Mutating a nanobody against UPF0102 protein AVO39_08210

The target is the bacterial UPF0102 protein AVO39_08210: MVTAKSTGGPSRLPSANRDRGLLGEKIAARYLQKQGYCILSSNYRCVFGEIDIIARDGDEIVFVEVKSRTSSTFGDPEVSVTLSKQKKLSRTALRYLEDHDLCGRKARFDVLAVRMTSRENTIHHIRDAFELAL

The starting nanobody, numbered sequentially rather than by an antibody scheme: EVQLQASGGGLVQAGGSLRLSCAASRSIVKAILLGWYRQAPGKQRELVASIGSYLKTKYPDSVKGRFAISRDNAENTVYLQMNSLKPEDTAVYYCNTFFLSGRQFWGQGTQVTVSS

Co-folded model of the target and the binder:
Amino acid sequence: MVTAKSTGGPSRLPSANRDRGLLGEKIAARYLQKQGYCILSSNYRCVFGEIDIIARDGDEIVFVEVKSRTSSTFGDPEVSVTLSKQKKLSRTALRYLEDHDLCGRKARFDVLAVRMTSRENTIHHIRDAFELAL
Amino acid sequence: EVQLQASGGGLVQAGGSLRLSCAASRSIVKAILLGWYRQAPGKQRELVASIGSYLKTKYPDSVKGRFAISRDNAENTVYLQMNSLKPEDTAVYYCNTFFLSGRQFWGQGTQVTVSS
Repeated sequence: MVTAKSTGGPSRLPSANRDRGLLGEKIAARYLQKQGYCILSSNYRCVFGEIDIIARDGDEIVFVEVKSRTSSTFGDPEVSVTLSKQKKLSRTALRYLEDHDLCGRKARFDVLAVRMTSRENTIHHIRDAFELAL
Repeated sequence: EVQLQASGGGLVQAGGSLRLSCAASRSIVKAILLGWYRQAPGKQRELVASIGSYLKTKYPDSVKGRFAISRDNAENTVYLQMNSLKPEDTAVYYCNTFFLSGRQFWGQGTQVTVSS
């Protein structure tokens, strides 16, 4: 009798999570482009943190946090952003605006939740997900 | 709703100095741009100085080197130090706050008159 051996292969290695995150960001960027946004920057980084996508919606600057997951779902409020992350995103966004002389432009923070399955990808777009947090 | 009160204007001789203050009724820490503007009779309102959240400043050439903007977030106040004043600096000076949402608020003006 052969016992089924669980290989114990990791379900979420750092490199696998990175690959899913990068794919999710590509899906999110394409979605935004289809919605008429102009992508200004991807994976913007500064000393305060990083922002997955920076886009323009008409004359408004949009800072986007992309959240990716597969079909394996245990109740995670995937669209929420912790206060600590909100502060990092806020500080990073202000650096971007100041460095690009965009401080006189209206701006907002959005969340894109990307669910990836073998058959399809779905997107939940939360506009104005949180206010500037400092 | 942010109410702004500008003060510190007055009559000064050419070459003199003035310091303008703009007190805000609420915290300005989240204002992403603060500014001073001026309007002389018969002219359009023009930017005189601006300061961002990370203290990057901007000045038009007409005042660069003579004027200095600063922000004091703890006191909810914006300042404009004006040195080496010239008669052409005569105007009503206005302060402004700009927020991420696109909302902005203006103070009432304070008159600056520079005599020759």

All structures and outcomes here are computed predictions, with no experiments to confirm them.

The first step is F98E in the binder's CDR3, where the phenylalanine rests against target C103, G104 and R105. The predicted call is far worse than the starting design, which remains the reference (the best design so far). Glutamate keeps only the G104 contact, suggesting that a charged side chain replaces the ring poorly on this target loop.

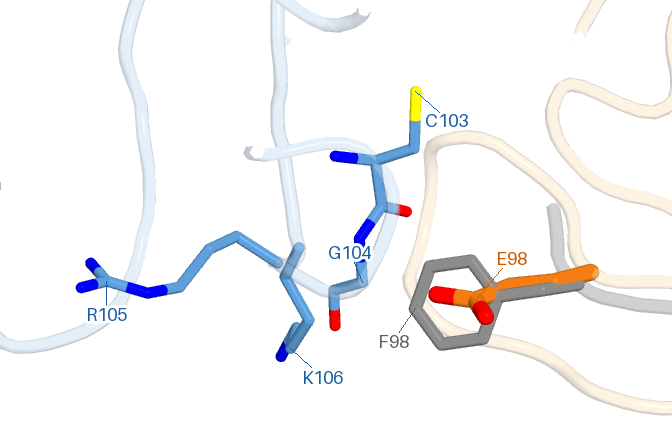
Binder F98E beside target C103, G104 and R105, with the old side chain gray, the new one orange and the target blue. Dashes in these pictures mark polar contacts in a single prediction; the text follows the consensus of the predictions, so the two can differ.

Next, I32V is paired with L100G. In CDR1, I32 touches target L94 and C103, while L100 in CDR3 lies against target A107, F109 and L132 and shares a backbone hydrogen bond with A107. The variant is predicted to perform far worse than the reference. It has no reliable docked position, possibly because glycine removes a hydrophobic anchor and loosens the loop.

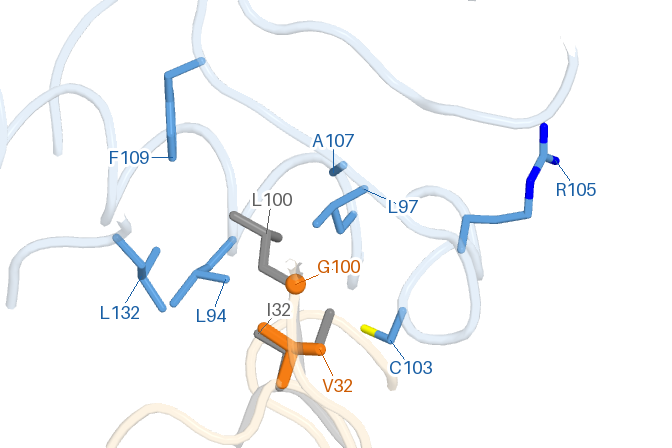
L100G and I32V overlaid on the earlier pose, with target L94, C103, A107 and F109.

S53P changes a CDR2 serine whose backbone hydrogen-bonds to target E98. With this mutation, predicted binding improves, and it enters the reference. Proline gives up that bond but sits against L94 and E98 on the target helix. The added packing, and perhaps a stiffer loop, may outweigh the loss.

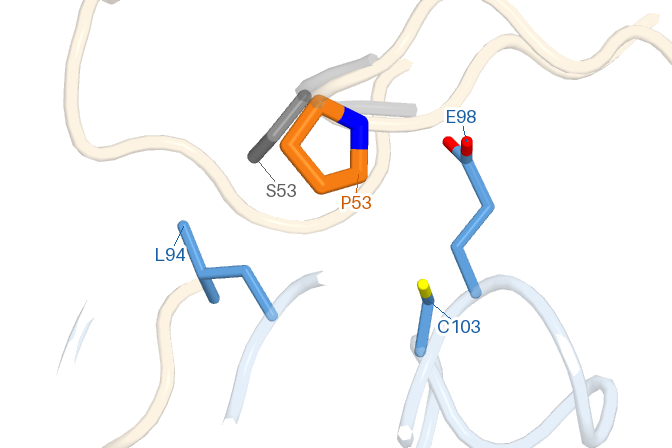
S53P beside target L94, E98 and C103.

P53F and L100T then replace that proline, on target L94 and E98, and the leucine on target A107, F109 and L132. The expected effect is much weaker binding. Binder F53 reaches target L94 and L134, but T100 keeps only its backbone bond, and binder K30 loses its hydrogen bond to target L132. Threonine may be too short and polar, though either mutation could contribute.

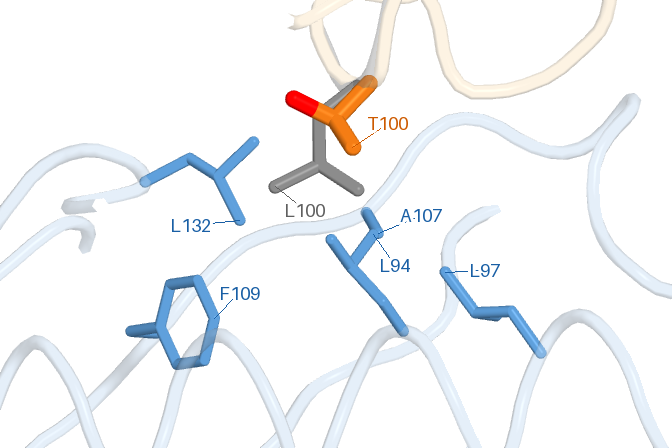
L100T beside target A107, F109 and L132.

Y54F comes with L100F, at the same leucine. Binder Y54 lies against target F48, L94, R95 and E98 and hydrogen-bonds to the R91 backbone. This binder is predicted to bind about as strongly as the reference, which stays. The R91 bond disappears, while F100 adds target F63, L94, L97 and R108 to the leucine's contacts. The effects may cancel, or both may be small.

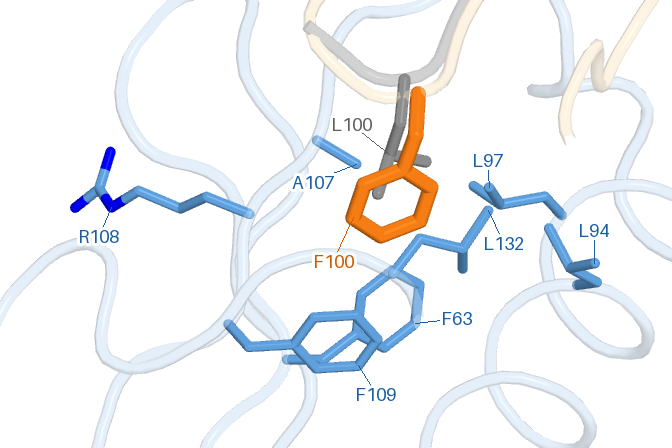
L100F among target F63, L94, L97 and F109.

L100F is now tried alone, replacing the leucine on target A107, F109 and L132. Predicted binding holds, and the reference is unchanged. The ring again reaches further across the hydrophobic patch between the target's helix and strands, so wider contact does not automatically bring a gain.

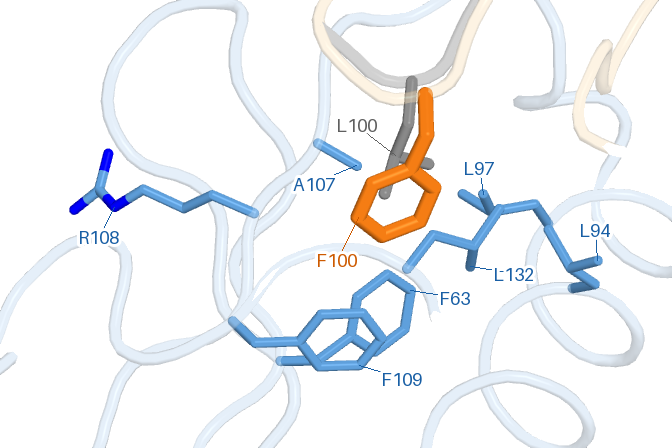
L100F with target F63, L97, A107 and L132.

L100E puts an acid in place of that leucine, facing the same target residues. The computed call is far worse, and no dependable complex emerges. Burying a carboxylate among nonpolar groups probably costs too much in lost hydration.

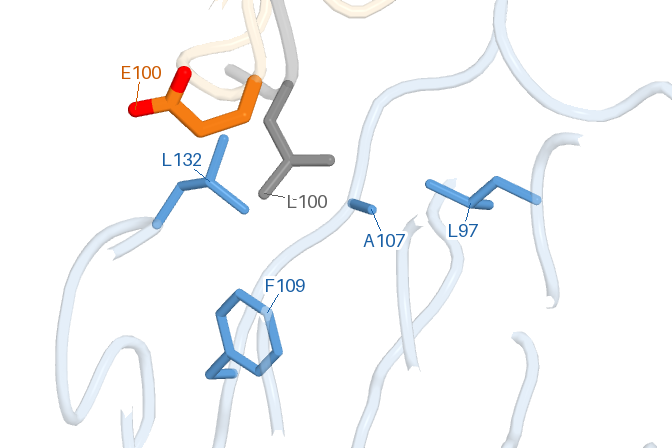
L100E overlaid on the earlier pose, with target L97, A107, F109 and L132.

I32V and L100F are combined, changing the isoleucine on target L94 and C103 and the leucine on target A107, F109 and L132. In the prediction this variant outperforms the reference, and both mutations carry forward alongside S53P. V32 keeps the isoleucine's partners, F100 now also reaches target A93, and binder F98 leaves target C103. Since L100F alone makes no difference, the smaller valine may let the ring settle more snugly.

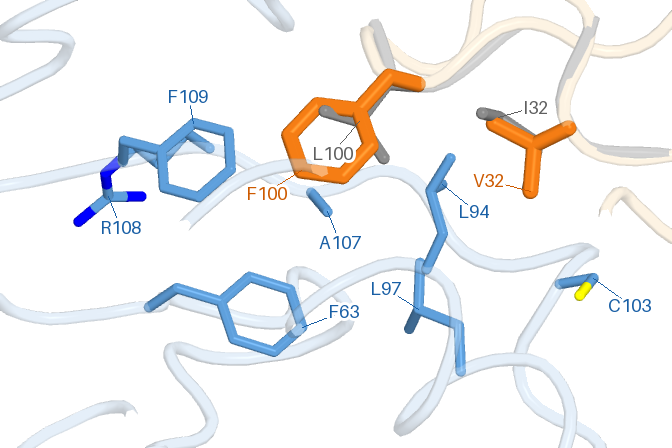
L100F and I32V with target F63, L94, C103 and F109.

The next step is V32I with G52S. Binder V32 touches target L94 and C103, and G52 in CDR2 only grazes target E98. With this pair, modelled binding weakens. S52 gains a hydrogen bond to E98, but binder P53 loses its contact with E98, binder K56 its backbone bond to it, and F100 its reach to target A93. The extra bulk at either site may shift the fit.

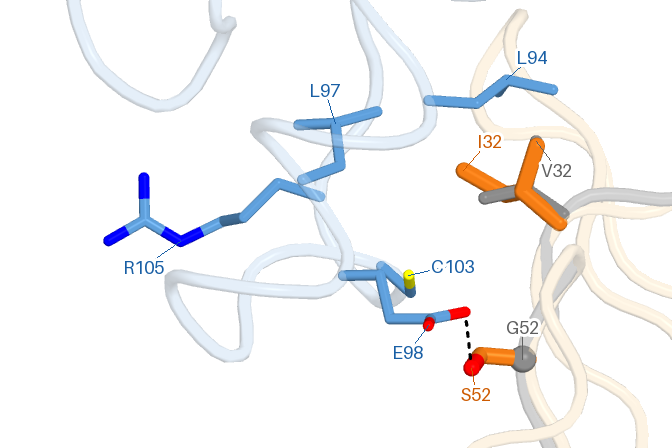
V32I and G52S beside target L94, E98 and C103.

Y54K and F100D replace the tyrosine on target F48 and the helix, and the phenylalanine in the patch around target F63 and F109. Binding is expected to get much weaker. The binder cannot be placed with confidence, plausibly because charges now face surfaces that aromatic rings covered.

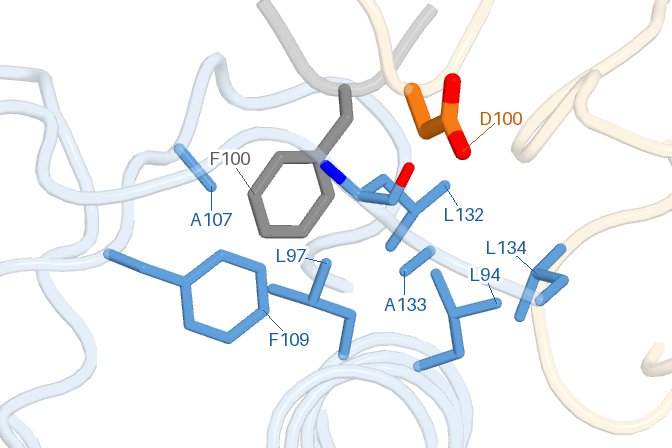
F100D overlaid on the earlier pose, with target L94, L97, F109 and L132.

K58Y comes with F98L. Binder K58 forms a salt bridge with target D101, and F98 rests on target G104 and R105. This binder is predicted to bind more weakly than the reference. Y58 finds no lasting partner and L98 touches only G104, so the lost charge pair, the reduced packing or both may be responsible.

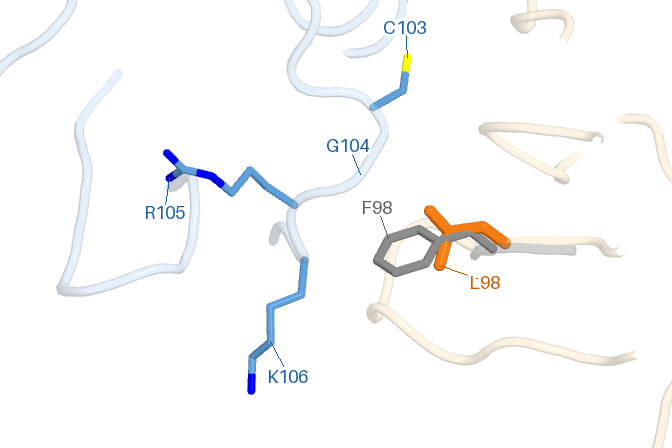
F98L beside target C103, G104 and R105.

G52I adds a branched side chain where glycine just brushes target E98. Predicted binding worsens sharply. I52 meets target L94, E98 and C103, and its CDR2 neighbours gain contacts, but binder K30 comes off target L132 and V32 off target C103. The isoleucine seems to act as a wedge that displaces CDR1.

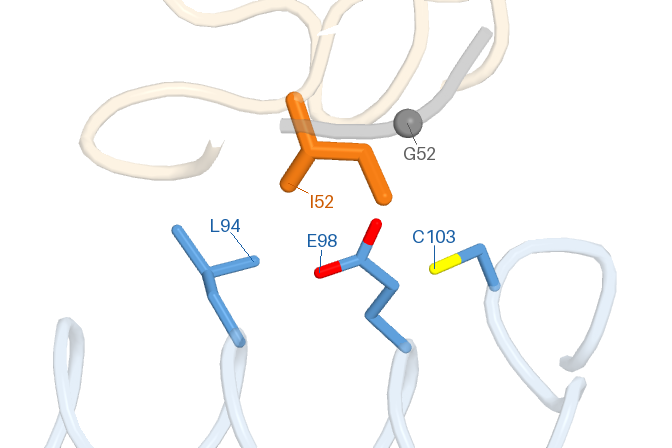
G52I beside target L94, E98 and C103.

Y54F alone removes the hydroxyl that bonds to the backbone of target R91. The predicted call is no difference, and the reference keeps tyrosine. F54 retains target F48, L94, R95 and E98, suggesting that the ring matters more than its hydroxyl.

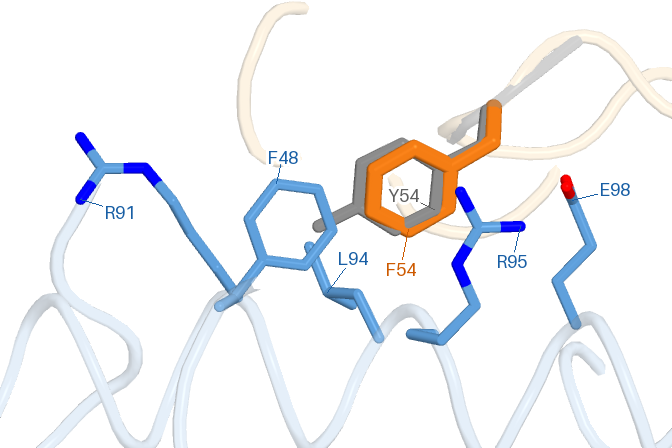
Y54F among target F48, R91, L94, R95 and E98.

F98Y and G102E alter the ring on target G104 and R105 and a CDR3 glycine that skims target K106. The variant is computed to perform worse than the reference. Y98 loses R105, and E102 forms no salt bridge with K106, so the binder may be giving up packing for an unpaired charge.

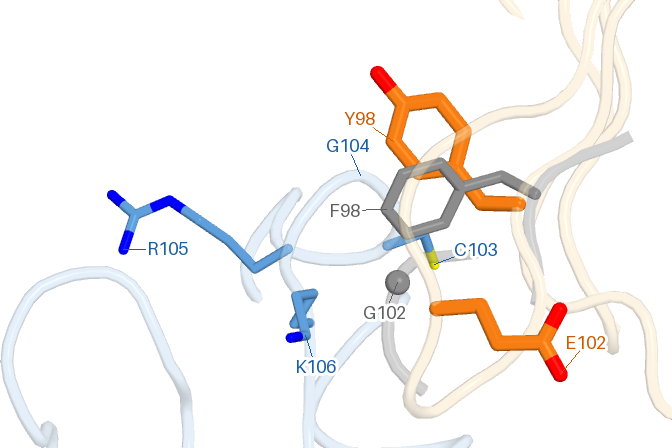
F98Y and G102E beside target G104, R105 and K106.

L33W and F100M change a CDR1 leucine on target C103 and the ring in the target's hydrophobic patch. With these, predicted binding weakens. W33 still touches C103, and binder F98 regains it, but M100 reaches only target A107, F109 and L132. Poorer filling of the patch is a plausible cause, although the bulky tryptophan could share the blame.

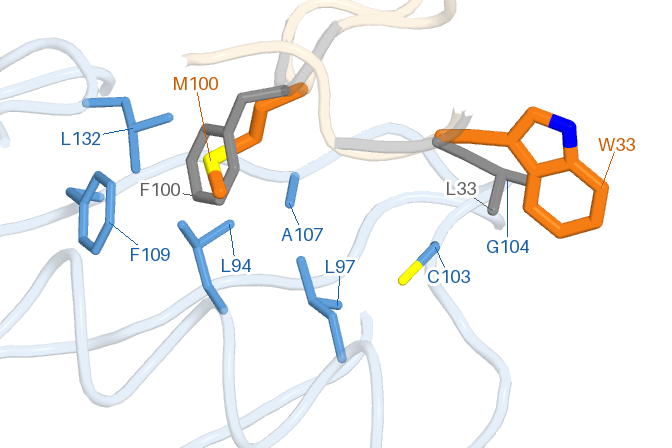
F100M and L33W with target C103, A107, F109 and L132.

P53H is paired with F98Y. The proline touches target L94, E98 and C103, and the phenylalanine target G104 and R105. The expected effect is weaker binding. H53 restores a backbone bond to E98 but packs only against L94, while Y98 keeps both partners and hydrogen-bonds to the G104 backbone. Losing proline may be the cost, but F98Y is never tested alone.

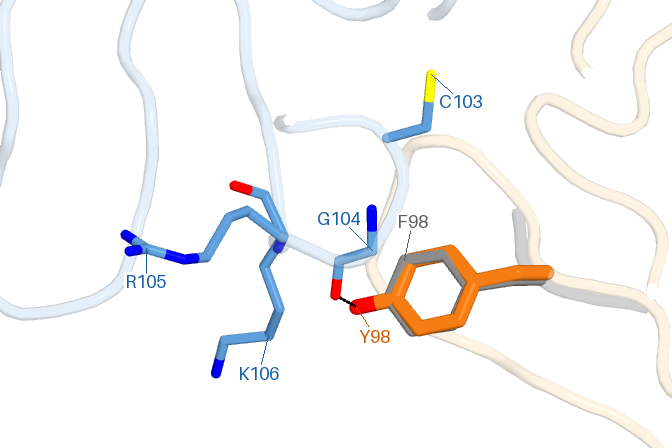
F98Y beside target C103, G104 and R105.

F100T and S101E replace the ring on the target's F63 and F109 patch and a serine that scarcely meets target K106 and A107. This binder is predicted to bind far more weakly than the reference. There is no trustworthy pose to inspect, but the result fits a need for hydrophobic bulk at binder position 100.

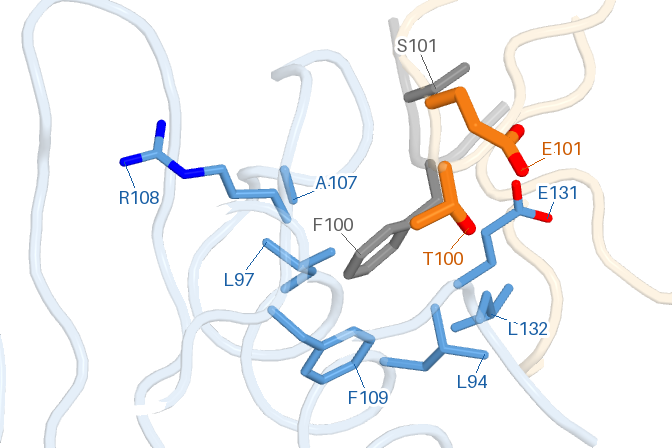
F100T and S101E overlaid on the earlier pose, with target A107, R108, F109 and L132.

Y54G and F100H exchange the tyrosine on the target helix for glycine, and the phenylalanine in the hydrophobic patch for histidine. Modelled binding worsens greatly, and the binder's placement is uncertain. Glycine offers no side chain to pack and histidine may be too polar, though their effects cannot be separated.

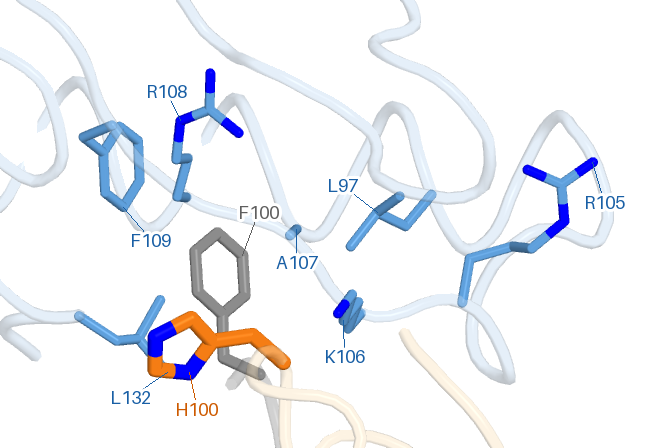
F100H overlaid on the earlier pose, with target L97, A107, F109 and L132.

The best design overall carries I32V, S53P and L100F. It is predicted to bind far better than the start, with a confidently modelled interface.

Its sequence is: EVQLQASGGGLVQAGGSLRLSCAASRSIVKAVLLGWYRQAPGKQRELVASIGPYLKTKYPDSVKGRFAISRDNAENTVYLQMNSLKPEDTAVYYCNTFFFSGRQFWGQGTQVTVSS

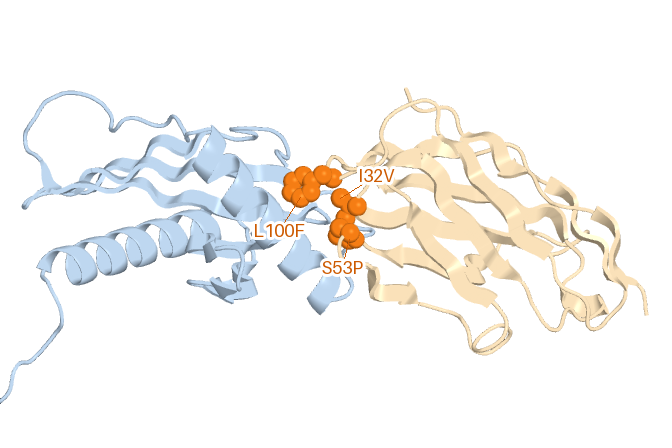
The final complex, with the target pale blue, the binder pale orange and side chains that differ from the start as orange spheres.

Against this target, the predictions favor a large hydrophobic side chain at binder position 100, filling the patch around target F63, L94, L97, F109 and L132 while its backbone bonds to A107. Phenylalanine does best, but its advantage over leucine appears only alongside V32. On the target helix, they favor proline at binder position 53 and an aromatic ring at 54, either tyrosine or phenylalanine, with glycine left at 52.

Around that core, the favored design keeps binder F98 on target G104 and R105, binder K56 and K58 paired with target D101, and binder K30 on target L132. The predictions argue against small, polar or charged residues at binder position 100, an acid at 98 and bulk at 52. Removing the ring at 54 or the charge at 58 also looks risky, though each is seen only together with another mutation.